A tyrosine on one of the target's helices lies in the middle of the binding site, with a methionine, a second tyrosine and several glycines nearby. The target is a PadR family transcriptional regulator from a Tissierellia bacterium, possibly one domain of the full protein, and the binder is a 65-residue minibinder. All structures and outcomes described here are computed, and none has been measured experimentally.

Target sequence: MARDNLSSGALTETTLLVLLCLYNELHGYGIKLKIEEKTKGRVELGMGTLYGALANLEEKNWIKKASVDGRRVNYIITEEGKIQIDNEQVRLTNLLELVKEMKEVHNV

Starting binder: SIREFEERALDLMVRNGLDPDDFFRKFQELRRDESGAELRRFMREFARRFDDGDRDEFEDLIDNQ

Predicted complex (target, then binder):
């Protein structure tokens, strides 16, 4: 049963973008700036939204604090978080292939 | 609105070379805990990090919350 390995829930764009920023350690404001850079300004996270997302991802153990020796809090993705990115990548790939198939059937 | 406060506060911090993480992590914790007096005390203490004109503007933002 292939469905036993499929995520029933998609990641939000915010969640995916935050996780993608954290293959290397980064602090909260740095994540905001990197997302803005990589999306060419399309995604501008508010600081409240960002810290809410960080708290939620940390609670799920998809990210963890990497540097907390009293000067700056950095985050880094965990192995569980990387699995979530991989699952989302598969989901998006399958969706894109379906879009291509349906457009081809209709000559668009 | 809280969104407008956050955006304006962020702009002031960047203009003053302050680290937004020093403010927003604690700000969100205190808001989540509903510690209104402690939150206002924290924000007023943080205001001292700004140059005089921007300090006044940040304090006005606090007072309008």
């Amino acid at each position: 049963m292939a469905r036993d390995n499929l995520s029933s829930g998609a990641l939000t764009e915010t969640t995916l973008l935050v996780l993608l920023c954290l293959y290397n350690e980064l602090h909260g404001y740095g994540i905001k700036l990197k997302i803005e850079e990589k999306t060419k300004g399309r995604v501008e996270l508010g600081m409240g939204t960002l810290y809410g997302a960080l708290a939620n991802l940390e609670e799920k153990n998809w990210i963890k604090k990497a540097s907390v020796d009293g000067r700056r809090v950095n985050y880094i993705i965990t192995e569980e978080g990387k699995i979530q990115i991989d699952n989302e990548q598969v989901r998006l790939t399958n969706l894109l292939e379906l879009v291509k198939e349906m457009k081809e059937v209709h000559n668009v | 609105s809280i969104r407008e406060f956050e955006e304006r506060a962020l702009d002031l911090m960047v203009r003053n070379g302050l680290d937004p993480d020093d403010f927003f992590r604690k700000f969100q914790e205190l808001r989540r805990d509903e510690s209104g007096a402690e939150l206002r005390r924290f924000m007023r203490e943080f205001a001292r990090r700004f140059d005089d004109g921007d300090r006044d503007e940040f304090e006005d933002l606090i007072d309008n919350q």

At the start, the binder's first helix places Glu6, Leu10 and Val14 against the target, and Asp19 in the following loop pairs with target Arg72. The second helix contributes Pro20, Asp21, Phe24, Arg25 and Gln28, the last four meeting that central tyrosine, target Tyr51. Each step makes one mutation in the best design so far and is compared with that design.

## Step 1: position 14

The first mutation puts arginine in place of binder Val14, which rests against target Tyr29. It is predicted to be deleterious. The variant cannot be placed reliably on the target, so its contacts are unknown. A long, charged side chain may be a poor substitute for a nonpolar one beside this ring.

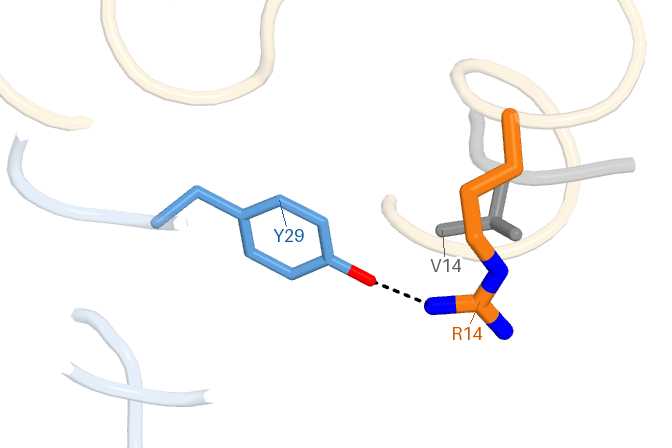
Arginine in place of Val14 near target Tyr29, with the old side chain gray, the new one orange and target residues blue. Each close-up shows one of several predicted models, with close polar atoms joined by dashes; the text goes by what most predictions agree on, which may be fewer bonds.

## Step 2: position 21

Glutamate is tried in place of binder Asp21, which lies against target Gly28 and Tyr29 and hydrogen-bonds to their backbone and to Tyr51. The calculation strongly disfavors it. No dependable binding geometry emerges. Since the charge is unchanged, the extra methylene probably carries the carboxylate past its partners.

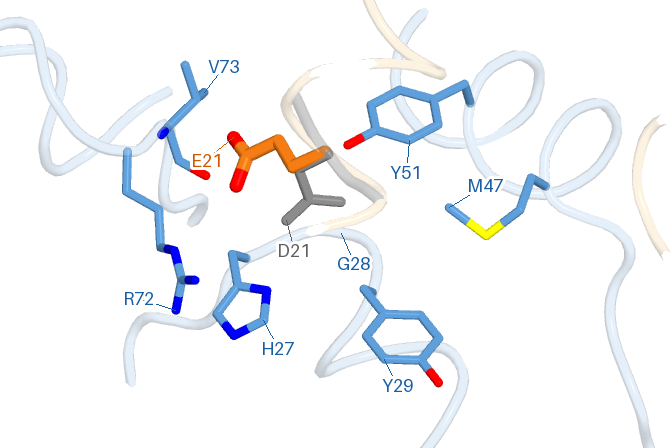
Glutamate in place of Asp21, overlaid on the earlier pose, with target residues including His27, Gly28, Tyr29 and Tyr51.

## Step 3: position 24

Methionine goes in place of binder Phe24, whose ring sits against target Met47 and Tyr51. This variant comes out far behind in the prediction. Its position on the target is again uncertain. A flexible chain, though hydrophobic, likely cannot supply the broad, rigid surface of the ring.

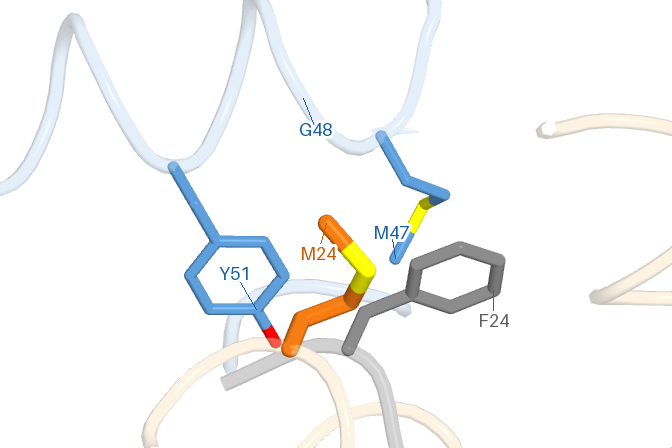
Methionine in place of Phe24, with target Met47, Gly48 and Tyr51.

## Step 4: position 20

This step has isoleucine in place of binder Pro20, which begins the second helix and touches target Tyr29. The mutation is predicted to be harmful. Isoleucine still meets Tyr29, but binder Asp19 loses its salt bridge to target Arg72, and binder Leu10 trades target Lys32 for Met47. Proline's constrained backbone may help hold the adjoining loop in position.

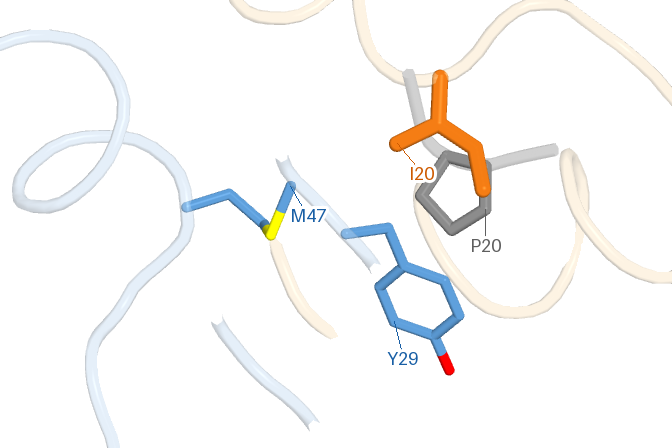
Isoleucine in place of Pro20, with target Tyr29 and Met47.

## Step 5: position 28

Valine is introduced in place of binder Gln28, a neighbor of target Gly48 and Tyr51. It is predicted to be beneficial and is carried forward. Valine keeps both contacts, and binder Leu10 now also reaches target Met47. A compact nonpolar group plausibly suits a patch where glutamine's amide had no evident hydrogen-bond partner.

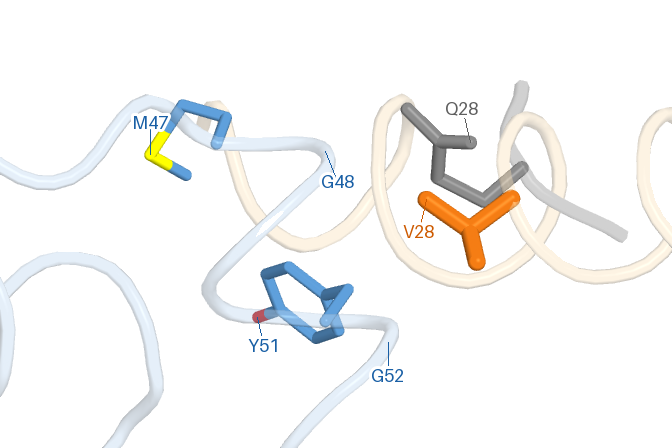
Valine in place of Gln28, with target Met47, Gly48, Tyr51 and Gly52.

## Step 6: position 10

The mutation is phenylalanine in place of binder Leu10, which contacts target Tyr29, Lys32 and Met47. The prediction puts it far behind. The ring retains Tyr29 and Met47 but not Lys32, and binder Asp21 loses a contact with target His27. The space probably fits leucine's shape better than a larger, flat ring.

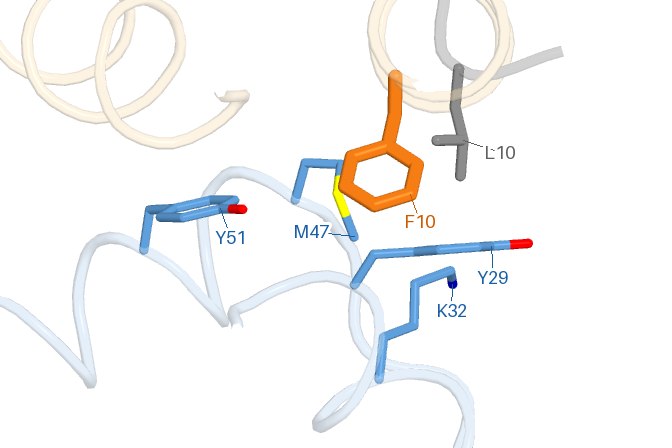
Phenylalanine in place of Leu10, with target Tyr29, Lys32, Met47 and Tyr51.

## Step 7: position 25

Leucine is tested in place of binder Arg25, which lies across target Tyr51 and the strand residue Val73. The calculation disfavors the change. Leucine touches Tyr51 but no longer meets Val73, and that lost packing may account for the result.

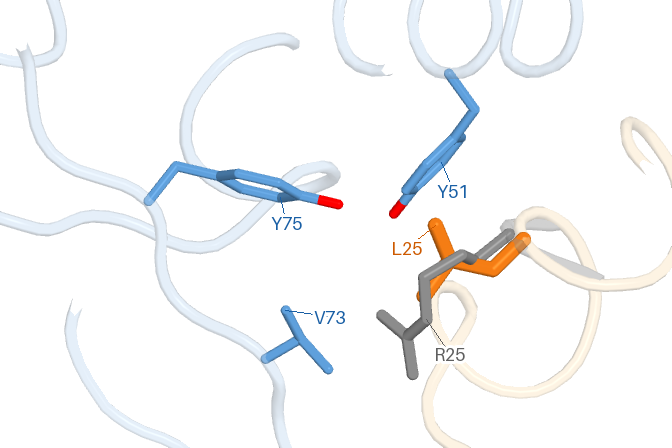
Leucine in place of Arg25, with target Tyr51, Val73 and Tyr75.

## Step 8: position 25

Next comes isoleucine in place of binder Arg25, again beside target Tyr51 and Val73. This mutation is favored by the calculation and joins the best design so far. Isoleucine keeps both contacts. Binder Glu6 gains contact with target Met47, while binder Asp21 adds a hydrogen bond to target His27 and stops resting on Gly28. Isoleucine branches closer to the backbone than leucine, so shape, beyond hydrophobicity alone, seems to matter.

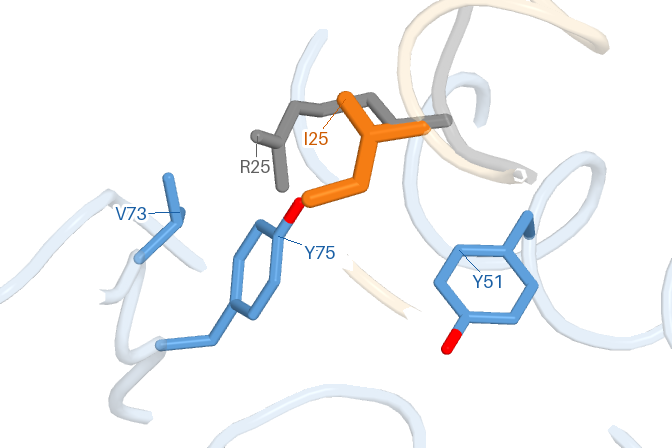
Isoleucine in place of Arg25, with target Tyr51, Val73 and Tyr75.

## Step 9: position 6

Aspartate goes in place of binder Glu6, which touches target Met47 and hydrogen-bonds to the backbone of Gly48. It is predicted to be deleterious. Both interactions persist, so the contacts do not explain the outcome, although the shorter chain might make them with poorer geometry.

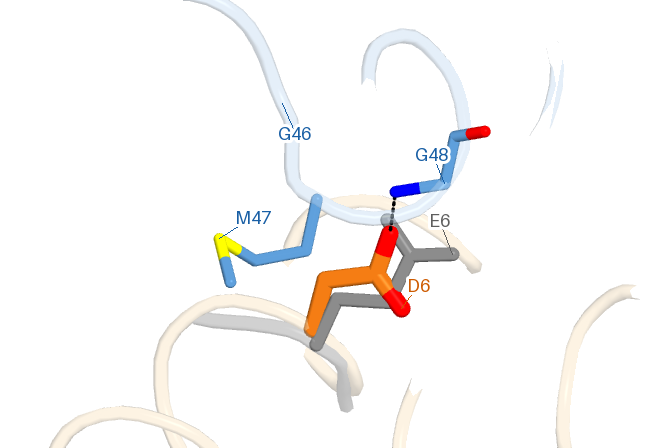
Aspartate in place of Glu6, with target Gly46, Met47 and Gly48.

## Step 10: position 10

Threonine is tried in place of binder Leu10, now nestled against target Tyr29 and Met47. The mutation is predicted to be very harmful. Threonine reaches only Tyr29, and added contacts from binder Asp21 to target Tyr51 and the Gly28 backbone do not compensate. With phenylalanine also disfavored, the position appears to need a nonpolar side chain of about leucine's size.

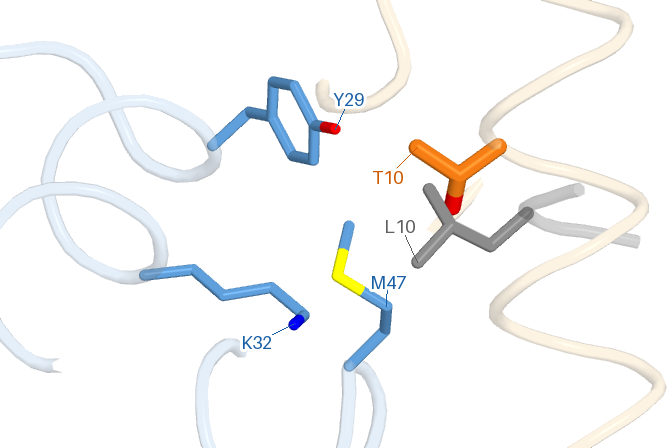
Threonine in place of Leu10, with target Tyr29, Lys32 and Met47.

## Step 11: position 28

This variant carries tryptophan in place of binder Val28, which at this stage rests on target Tyr51. It comes out far behind in the prediction. Tryptophan touches Gly48 as well as Tyr51, and binder Val14 and Asp21 gain contacts with target Tyr29 and Gly28, respectively. These gains do not explain the outcome, but the bulky indole may crowd a spot where the target helix lies close.

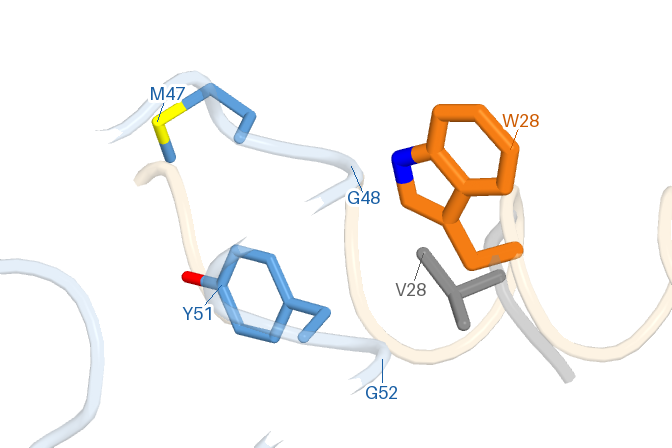
Tryptophan in place of Val28, with target Met47, Gly48, Tyr51 and Gly52.

## Step 12: position 14

Leucine is introduced in place of binder Val14, which now only grazes target Tyr29. The mutation is predicted to be helpful and is kept. Leucine sits properly against the ring, probably because it adds reach without the charge that arginine brought.

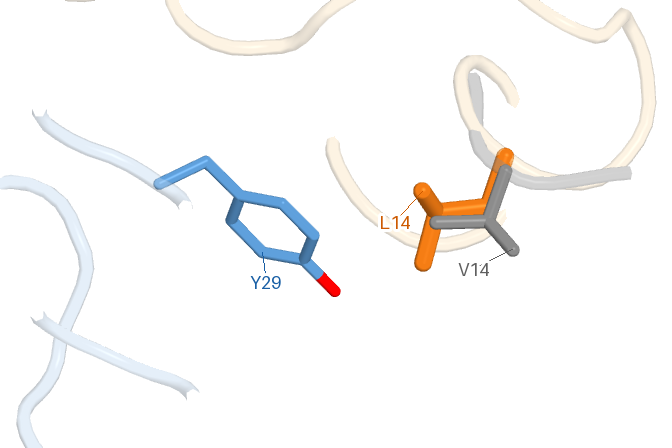
Leucine in place of Val14, with target Tyr29.

## Step 13: position 34

Glycine goes in place of binder Glu34, a loop residue with no consistent target contact. The change is predicted to be neutral and is not adopted. Glycine also stays clear of the target, and the loop apparently tolerates the added flexibility.

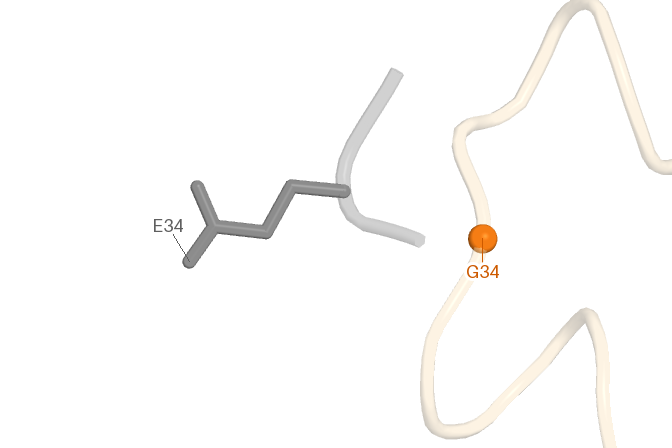
Glycine in place of Glu34, with the old binder overlaid on the new pose and no target residue near enough to draw.

## Step 14: position 6

Aspartate in place of binder Glu6 is tested again, now with Leu14 present and with the glutamate still meeting target Met47 and the Gly48 backbone. Once more the calculation disfavors it. The contacts are again preserved and offer no explanation, but the repetition supports a preference for glutamate's length.

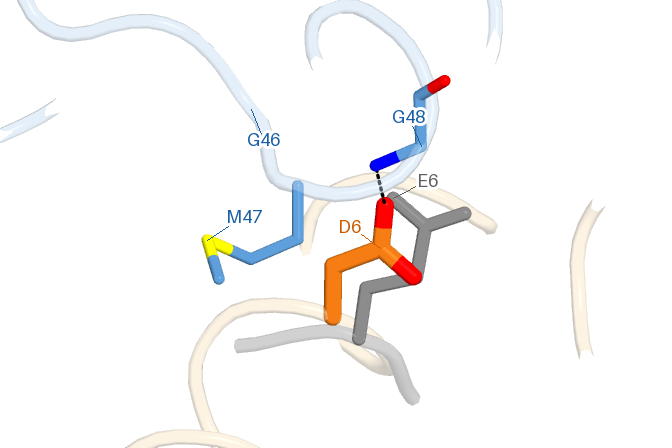
Aspartate in place of Glu6, with target Gly46, Met47 and Gly48.

## Step 15: position 19

The mutation is glutamate in place of binder Asp19, the loop residue that forms a salt bridge with target Arg72. The variant comes out behind in the prediction. The bridge survives, but binder Asp21 gives up its hydrogen bond to target His27 while gaining one to the Gly28 backbone and packing against Tyr51. The longer chain may shift this neighboring polar network unfavorably.

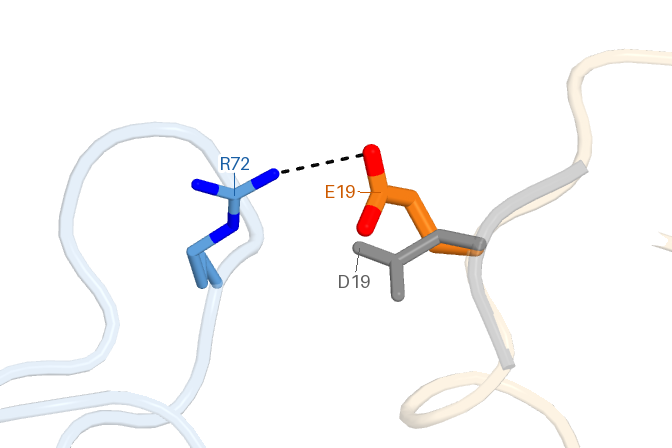
Glutamate in place of Asp19, with target Arg72.

## Step 16: position 11

Alanine is tried in place of binder Asp11, a first-helix residue that does not regularly touch the target. It is predicted to be harmless but no improvement, so aspartate stays. Alanine makes no lasting contact either, which likely explains the indifference.

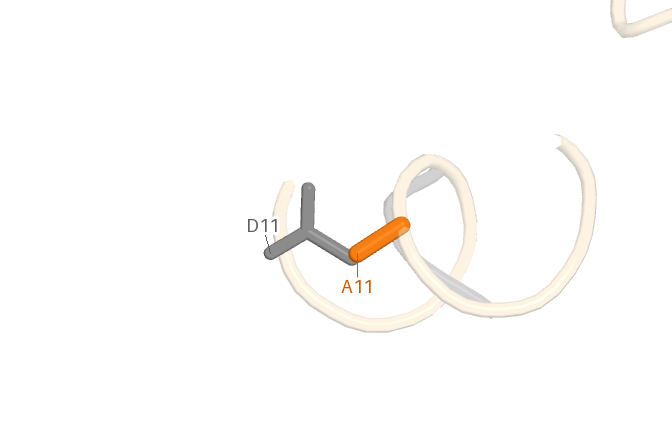
Alanine in place of Asp11, with no target residue near enough to draw.

## Step 17: position 31

This step has histidine in place of binder Arg31, which just brushes target Gly48. The variant comes out about level in the prediction and is not retained. Histidine has no persistent contact, while binder Arg32 gains a hydrogen bond to target Asn56. Changes at this edge of the interface seem to count for little.

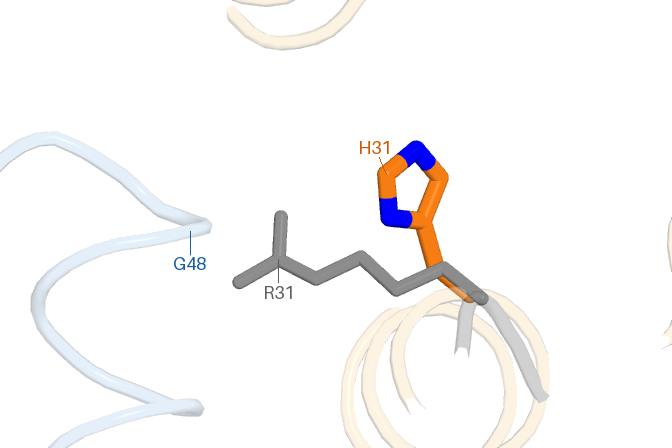
Histidine in place of Arg31, with target Gly48.

## Step 18: position 3

Proline goes in place of binder Arg3, which makes only glancing contact with target Glu44 and Gly46. The calculation neither favors nor disfavors it, and arginine remains. Proline does not engage the target. It often disrupts helices, but is probably tolerated here because it falls in the first turn.

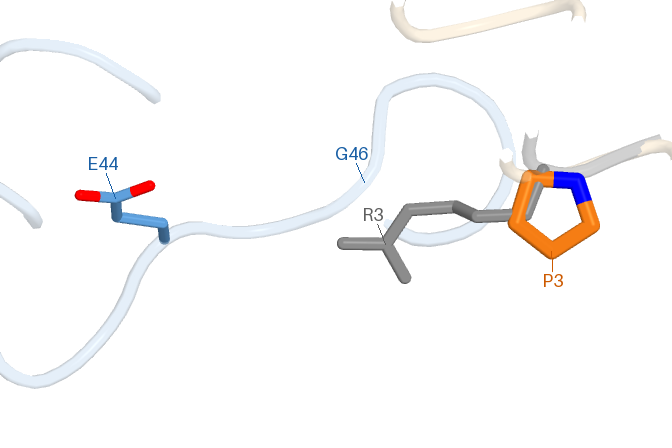
Proline in place of Arg3, with target Glu44 and Gly46.

## The resulting design

The best design overall is the one reached in step 12, with leucine in place of Val14, isoleucine in place of Arg25 and valine in place of Gln28. It comes out far ahead of the starting binder in the prediction, and its interface is modelled with confidence.

Final binder: SIREFEERALDLMLRNGLDPDDFFIKFVELRRDESGAELRRFMREFARRFDDGDRDEFEDLIDNQ

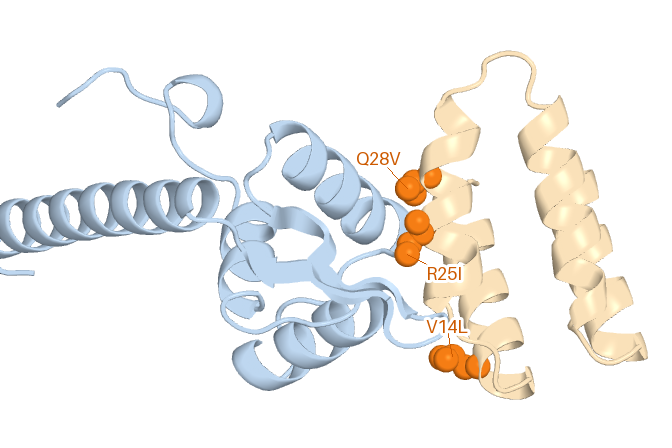
The final complex, with the target pale blue, the binder pale orange and the side chains that differ from the start shown as orange spheres.

## What the predictions favor

The predictions favor closely fitted nonpolar side chains around target Tyr29, Met47 and Tyr51. On the binder's first helix, Leu10 spans Tyr29 and Met47, and Leu14 reaches Tyr29. On the second, Pro20 meets Tyr29, aromatic Phe24 covers Met47 and Tyr51, Ile25 links Tyr51 to Val73, and compact Val28 sits against Tyr51.

Around this core, they favor acidic residues of particular lengths. Binder Glu6 hydrogen-bonds to the backbone of target Gly48, Asp19 pairs with target Arg72, and Asp21 bonds to target His27, Tyr51 and the Tyr29 backbone. Binder Arg32 also forms a salt bridge with target Glu59 in the final model, though that position is untested. Binder positions 3, 11, 31 and 34 each tolerate the one substitution tried.

The calculation argues most strongly against a ring or a small polar residue at binder position 10, a longer acid at 21, methionine at 24 and a bulky ring at 28. It also disfavors swapping aspartate and glutamate at 6 or 19, arginine at 14, isoleucine at 20 and leucine at 25. On this target, keeping a residue's charge or hydrophobicity is predicted to be insufficient unless its length and shape also fit.